The starting design is a 69-residue minibinder that lays its long first helix across a DUF104 domain-containing protein from Desulfurobacteriaceae. Every structure and binding outcome described here comes from computation, not measurement.

Target sequence: MKSIRVIFKNGVFVPLENVEIPDGTEGITVYLDNQNKEIEKPSWWNQLKIEEKKKEALLEFSRKVATRVAFNDIKVVASLEGLEVFVLVTDEFESLKPVMEVALNVYERKGVYLPVQVISERRLSRWKEQGNKIYNSIEEGVSIK

Starting binder sequence: DDDDDDSEDGKKKKKKRRKAILKALLLYNKAYQEFADENGRAPSLEEALAAHGDLFDPEVLAALREATQ

Predicted complex (target, then binder):
Amino acid sequence: MKSIRVIFKNGVFVPLENVEIPDGTEGITVYLDNQNKEIEKPSWWNQLKIEEKKKEALLEFSRKVATRVAFNDIKVVASLEGLEVFVLVTDEFESLKPVMEVALNVYERKGVYLPVQVISERRLSRWKEQGNKIYNSIEEGVSIK
Amino acid sequence: DDDDDDSEDGKKKKKKRRKAILKALLLYNKAYQEFADENGRAPSLEEALAAHGDLFDPEVLAALREATQ
């Protein structure tokens, strides 16, 4: 019995080693599901009591924002009055446009518009010190990072 | 009659509309922050849009209202 390391790419398992195996050779591929955790539902999925379509949009949003922006957290506040999404960043000026571009892209792709706000940690801290109620709402929100 | 064809004119129209929507979203975020700073709470959608609601594409505005209820 001989084993080789492989990677799943473009619908096929590709060898990571140089091997000489005759065409038509049969084998069994064993993969470790724990190493592909990013394809499972995230831990927050069941914490949000909202439509599945909105959860799918939030997942795409968080993944795409992560490729564009260094953020500290993404908080979702869901209530009977609606859904709000807060992207917590260090620099609002540099982060705002890329975040909103992602929100618009998600809307174009999935038909779900996410009401996203970009808030700096400095502004959030100021809201905390001032007793601003929005700080408590954001703190109690569900993190989807 | 919204022109959704793949011509160069149709693509320019979509790009211009997308840019206008993006500008409105940036203004919405600023208005949201200013309201929260002044009032100690989150605005409703209508409170945040009071100064700039006419800059939104009507379809996006309708979708935003649906998403926030």

Along helix 1, binder Ile21, Leu22, Leu25 and Leu26 cover a largely nonpolar patch around target Leu96, Met100 and Leu104. Binder Asn29 and Gln33 hydrogen-bond to the backbone of target Val118, in a strand, and binder Asp37 pairs with target Arg123 and Arg126. The following loop meets target Asn132 to Ile134, while helix 3 rests against target Tyr113. Throughout, residues numbered above 69 are the target's and the rest are the binder's. Each mutant is made from and compared with the current lead, initially this design.

The model estimates that R18M, I21L and A36V, all in helix 1, leave binding about the same. Met18 gives up the salt bridge to target Glu108, but it and Leu21 still touch Leu104. Val36 adds target Ile134 to its contact with Trp127. Either the salt bridge matters little or the extra packing offsets its loss.

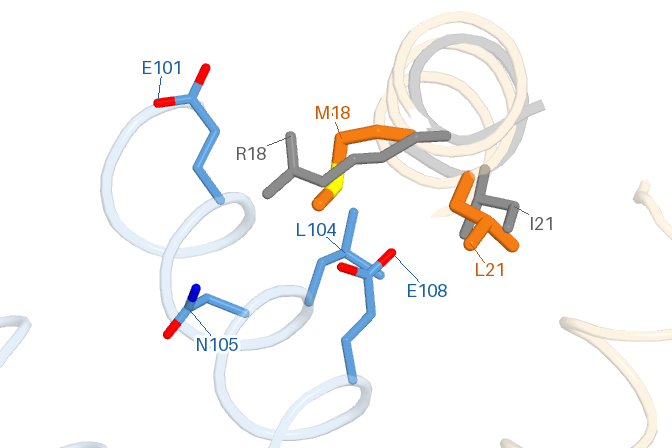
R18M and I21L near target Leu104 and Glu108, with old side chains in gray, new ones in orange and target residues in blue. Each close-up shows one of several predicted models, with close polar atoms joined by dashes; the text goes by what most predictions agree on, which may be fewer bonds.

If the binder takes on A36G, its engagement with the target will likely be preserved. Removing the methyl group ends the contact with target Trp127, but the hydrogen bond to Asn132 comes from the backbone and survives. The side chain appears dispensable.

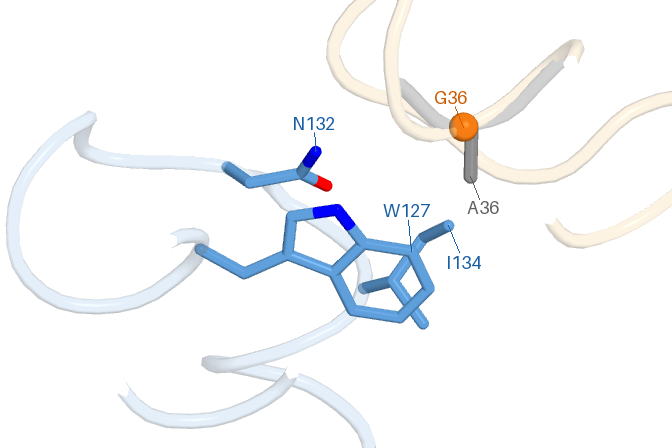
A36G beside target Trp127, Asn132 and Ile134.

For the L25R, Q33R and A42S mutant, the prediction is no gain and no loss. Arg25 keeps leucine's contacts, reaches target Ala103 and hydrogen-bonds to the backbone of Leu114. Arg33 trades glutamine's hydrogen bonds for a salt bridge to target Glu92, but lies near the like charge of Arg123, which may cancel the benefit. In the loop, Ser42 still touches Ile134.

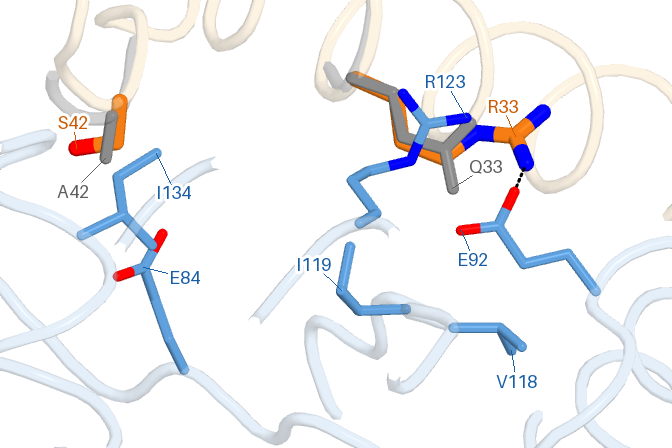
Q33R and A42S with target Glu92, Arg123 and Ile134.

Carrying L22F, L25R and Y32Q, the binder is expected to attach with about equal firmness. The Phe22 ring extends to target Leu104, and Arg25 again reaches the Leu114 backbone. Gln32 keeps tyrosine's packing partners but loses its hydrogen bond to target Glu84. Binder Tyr28 takes up that bond, perhaps compensating.

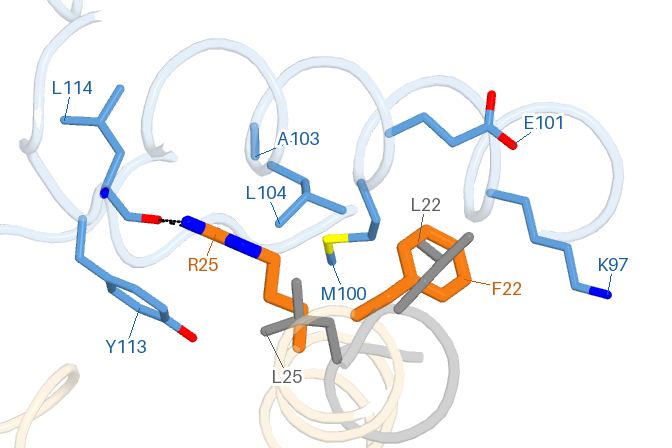
L25R and L22F near target Met100, Leu104, Tyr113 and Leu114.

The L26Q, R41N and Q69K mutant is predicted to engage the target about as strongly as the current lead. Gln26 lies against target Leu96, Lys97 and Met100, just as leucine does. Position 41 bonds to Asn132 through its backbone, which asparagine also supplies, and the terminal Lys69 only grazes the target.

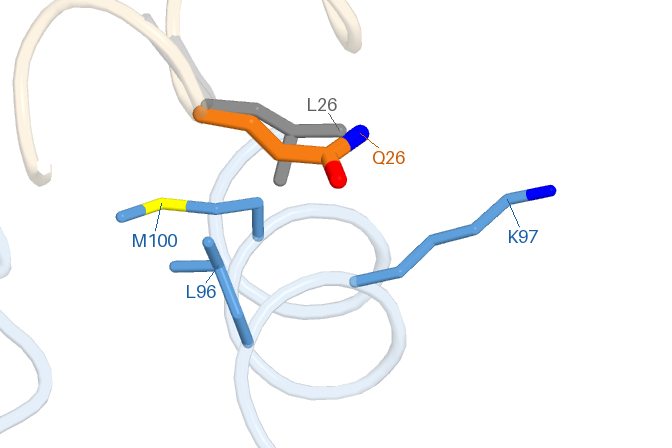
L26Q against target Leu96, Lys97 and Met100.

By the model's estimate, E8P makes little difference to binding. Proline can disrupt a helix, but this position lies early in helix 1, where neither residue makes lasting contact with the target.

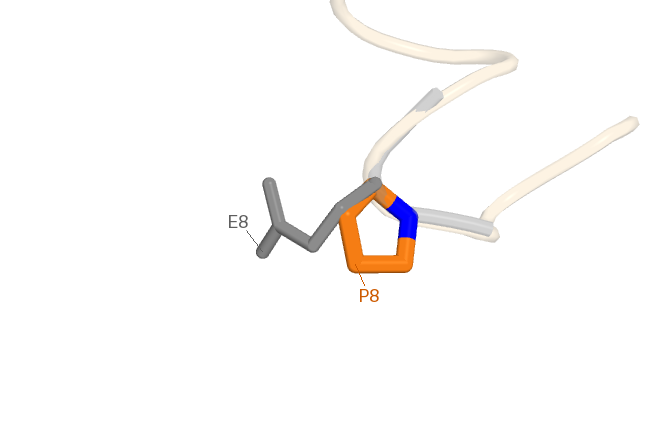
E8P, with no target residue near enough to be drawn.

If the binder takes on Y32T, D37Y, A42Y and A67L, its predicted engagement is severely impaired. The short Thr32 loses target Glu84, Phe86 and Ile134, while Tyr37 cannot form aspartate's salt bridges to Arg123 and Arg126. Binder Asn29 also shifts its hydrogen bonding away from Val118. New contacts from Tyr42 to Phe86 and from Leu67 to Tyr107 apparently fail to compensate, though no single change can be blamed.

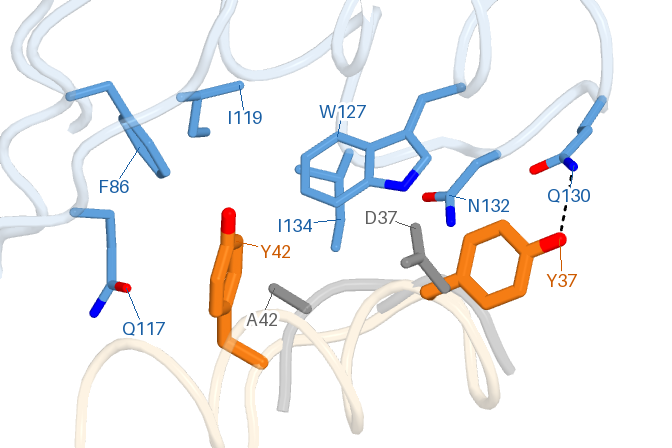
D37Y and A42Y among target Phe86, Trp127, Gln130 and Ile134.

The L22A, L25I, Y32V and L64D mutant is one to drop, with far weaker predicted binding. The model cannot place it reliably, so only the old contacts offer clues. Ala22 and Val32 shrink side chains that cover target Met100 and Phe86, respectively, and Asp64 puts a charge where leucine meets Tyr113. Isoleucine and valine also suit a helix less well than leucine.

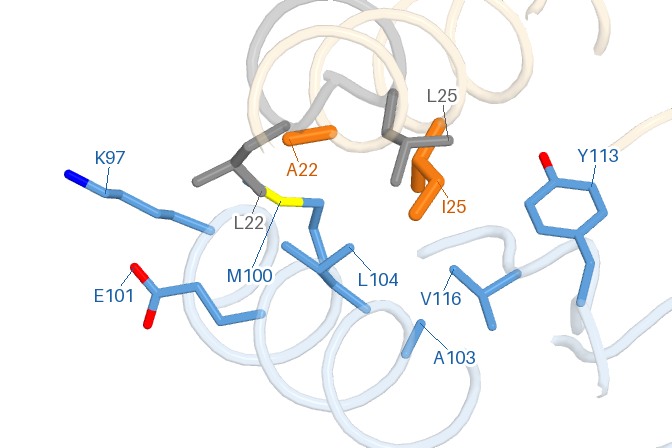
L25I and L22A with target Met100, Glu101 and Tyr113.

Carrying L25F, L26M, Q33L and A36G, the binder is predicted to attach more firmly, and this mutant becomes the current lead. Phe25 keeps target Met100 and Tyr113 and adds Ala103 and Leu104, while Met26 retains leucine's partners. Leu33 exchanges glutamine's hydrogen bonds for nonpolar contact with target Ile119 and Trp127. Since A36G alone is neutral, fuller hydrophobic packing from the other changes is a plausible cause.

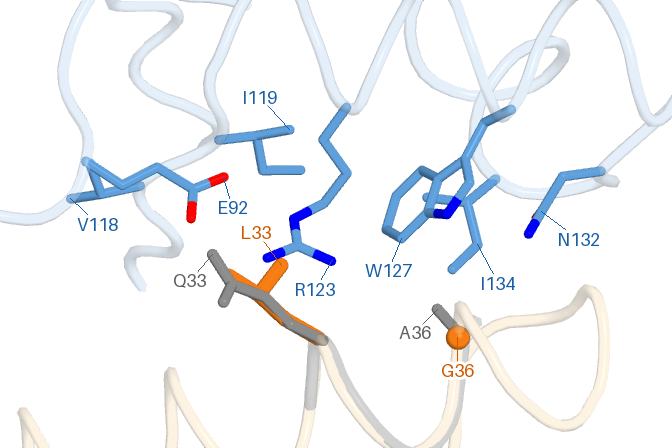
Q33L and A36G near target Ile119, Arg123, Trp127 and Asn132.

The D37E, R41E and A67T mutant is modelled as engaging more strongly than the current lead, and takes its place. The longer Glu37 keeps the salt bridges to target Arg123 and Arg126 and now lies against Trp127 as well as hydrogen-bonding to it. Glu41 pairs with target Lys133, where arginine offers a like charge. In helix 3, Thr67 moves from Tyr113 to Tyr107, and binder Thr68 takes over Tyr113. This mutant alone cannot separate their contributions.

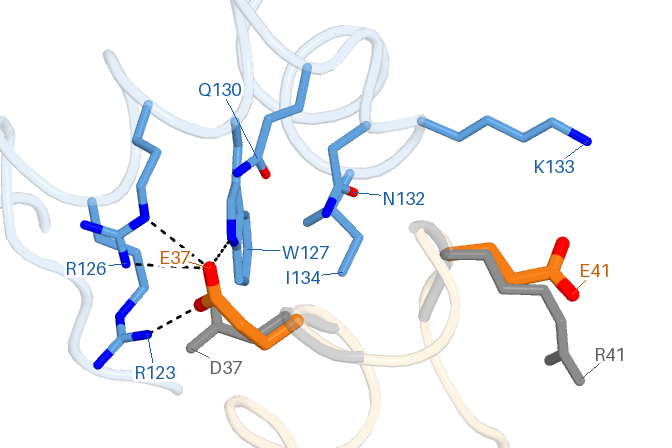
D37E and R41E with target Arg123, Arg126, Trp127 and Lys133.

The model estimates that D5P, D9E and T67A diminish binding. Positions 5 and 9 have no persistent target contact before or after, and Ala67 still touches target Tyr107, so the contacts do not explain the loss. A smaller surface at 67 or a disturbed start to helix 1 could contribute.

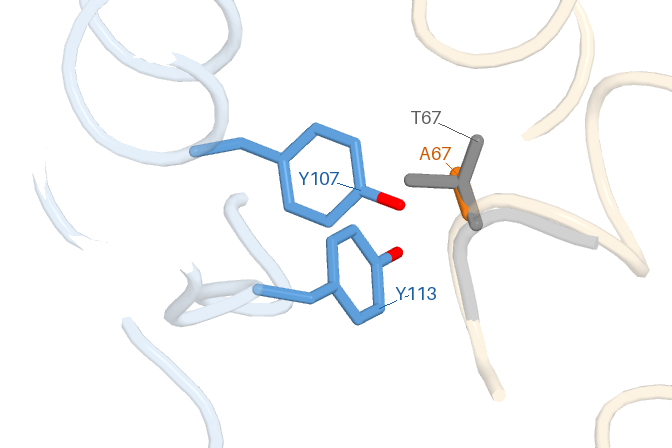
T67A beside target Tyr107 and Tyr113.

If the binder takes on R18E, L22I, F25A and L33M, its engagement is expected to fall sharply. Glu18 turns the salt bridge with target Glu108 into a meeting of like charges. Ala25 keeps only Met100 among the ring's partners, and Ile22 slips from Met100 toward Leu104, although Met33 adds Gln117. Repulsion and a poorly filled nonpolar patch are both reasonable suspects.

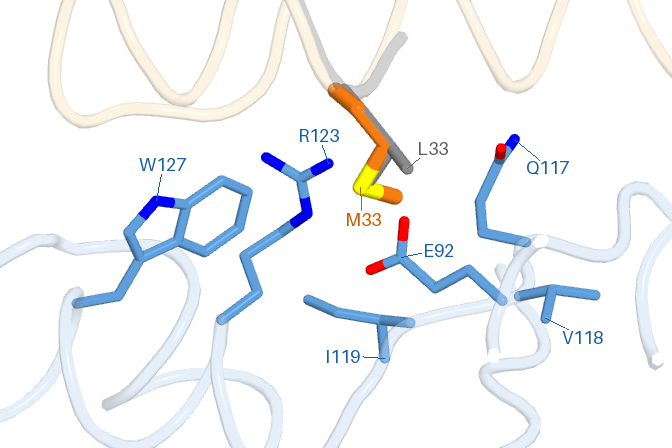
L33M near target Gln117, Ile119 and Arg123.

The R18K, Y28L, E37G and T67M mutant is set aside, as its predicted binding is weaker. Lys18 preserves the salt bridge to target Glu108, position 28 remains marginal, and Met67 adds Tyr113. The conspicuous loss is at Gly37, which has no carboxylate for Arg123, Arg126 or Trp127. Nearby, binder Gly40 loses its backbone bond to Lys133, suggesting that this end of the interface loosens.

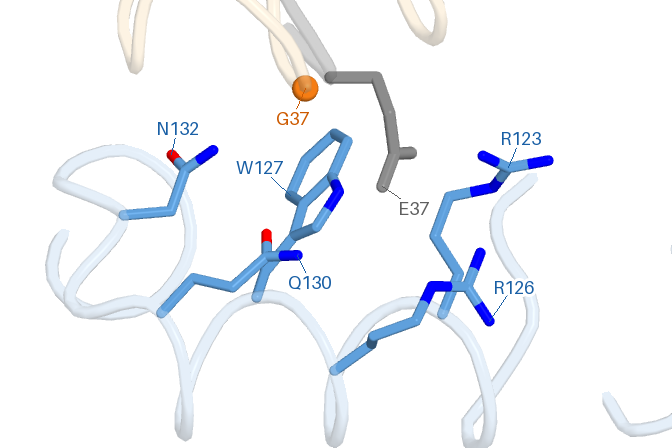
E37G with target Arg123, Arg126 and Trp127.

Carrying E41R, the binder is computed to attach about as firmly as before. The salt bridge to target Lys133 disappears, and arginine merely brushes the target. That bridge therefore seems to add little, which points to D37E, A67T or both as the source of the earlier gain. The current lead keeps Glu41.

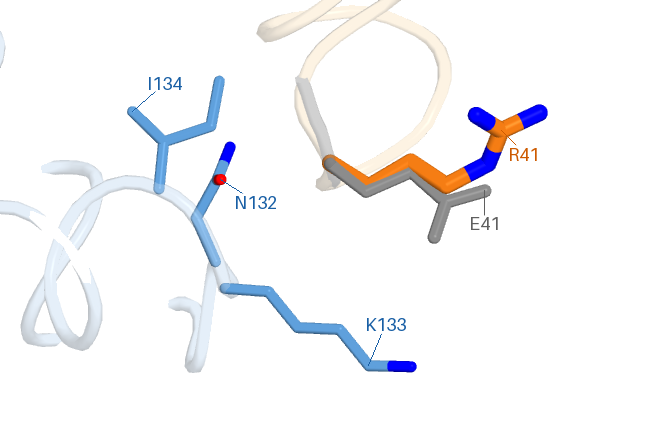
E41R near target Asn132, Lys133 and Ile134.

The N29L mutant is predicted to engage far less strongly than the current lead, and no dependable bound arrangement emerges. Asn29, in the middle of the interface, touches target Leu96 and Met100 while hydrogen-bonding to the Val118 backbone. Leucine is similar in size but cannot make that bond, so it probably leaves a covered backbone group without a partner.

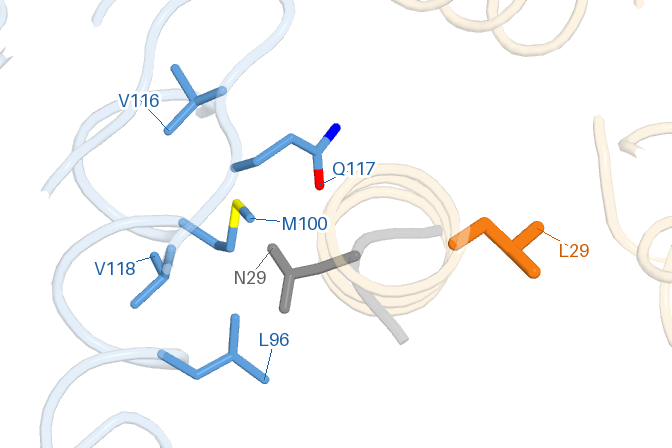
N29L laid onto the current lead's pose, with target Leu96, Met100 and Val118.

The model estimates that A42G greatly diminishes binding. Alanine's methyl group sits against target Ile134, which glycine hardly reaches, and the helix 3 contacts around Tyr107 and Tyr113 rearrange. So large an effect suggests that alanine also steadies the loop, since glycine allows the backbone much more freedom.

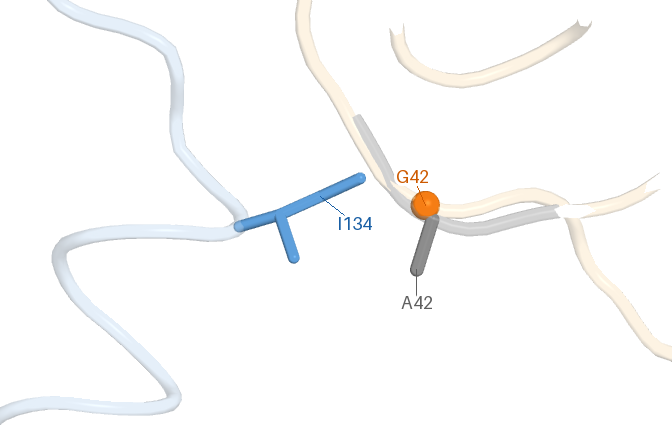
A42G beside target Ile134.

If the binder takes on T67V, its predicted engagement is enhanced, making this the current lead. Valine has nearly threonine's shape, with a methyl in place of the hydroxyl. It keeps target Tyr107 and adds Tyr113, and a wholly nonpolar side chain probably suits these aromatic rings better.

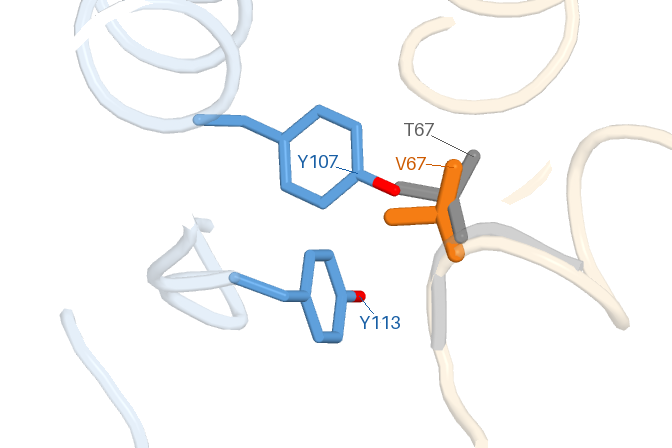
T67V beside target Tyr107 and Tyr113.

The F25L, M26I and A42K mutant is discarded, with much weaker computed binding. Leu25 loses target Ala103 and Leu104, while Ile26 keeps methionine's partners. Lys42 retains Ile134 and even gains a salt bridge to Glu84. Thinner packing at 25 and a long side chain in the loop may both be costly, but neither is tested alone.

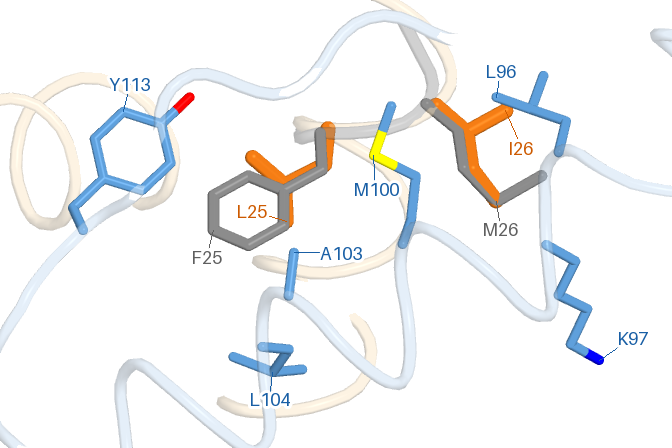
F25L and M26I near target Leu96, Met100, Ala103 and Leu104.

Carrying N29Q, Y32W and L33Y, the binder is expected to attach less firmly. Gln29 preserves the bond to the target's Val118 backbone. Trp32 gains Trp127 and Ile134 but loses the hydrogen bond to Glu84, and Tyr33 trades Ile119 for hydrogen bonds to Glu92 and Val118. The contacts give no clear cause, though three larger neighbors may crowd the strand.

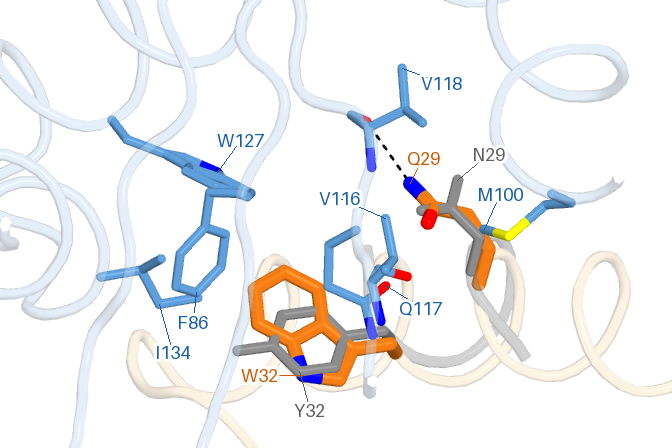
N29Q and Y32W among target Phe86, Gln117, Val118 and Trp127.

The best design overall is the lead produced by T67V, whose modelled interface is confident and whose predicted binding is far better than the starting design's. Relative to the start, it carries L25F, L26M, Q33L, A36G, D37E, R41E and A67V.

Final binder sequence: DDDDDDSEDGKKKKKKRRKAILKAFMLYNKAYLEFGEENGEAPSLEEALAAHGDLFDPEVLAALREVTQ

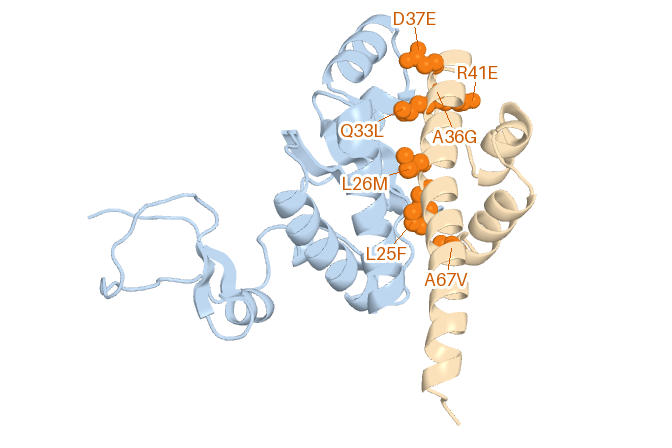
The whole final complex, with the target in pale blue, the binder in pale orange and side chains that differ from the start as orange spheres.

Against this target, the predictions favor a helix that combines nonpolar packing with well-placed polar groups. Single changes give the clearest evidence: binder position 29 wants an amide that can bond to the target's Val118 backbone, position 42 a small side chain such as alanine against Ile134, and position 67 a nonpolar one such as valine against Tyr107 and Tyr113. Grouped changes support, less certainly, phenylalanine at 25 over target Met100 and Leu104, tyrosine at 32 by Glu84 and Phe86, leucine at 33 against Ile119, and an acidic residue at 37 facing Arg123 and Arg126. Binder positions 36 and 41 are more tolerant.

The predictions disfavor leucine at 29 and glycine at 42 outright. They also caution against very small side chains at 25 and 32, bulky ones at 42, loss of the acid at 37, and a negative charge at 18 beside target Glu108.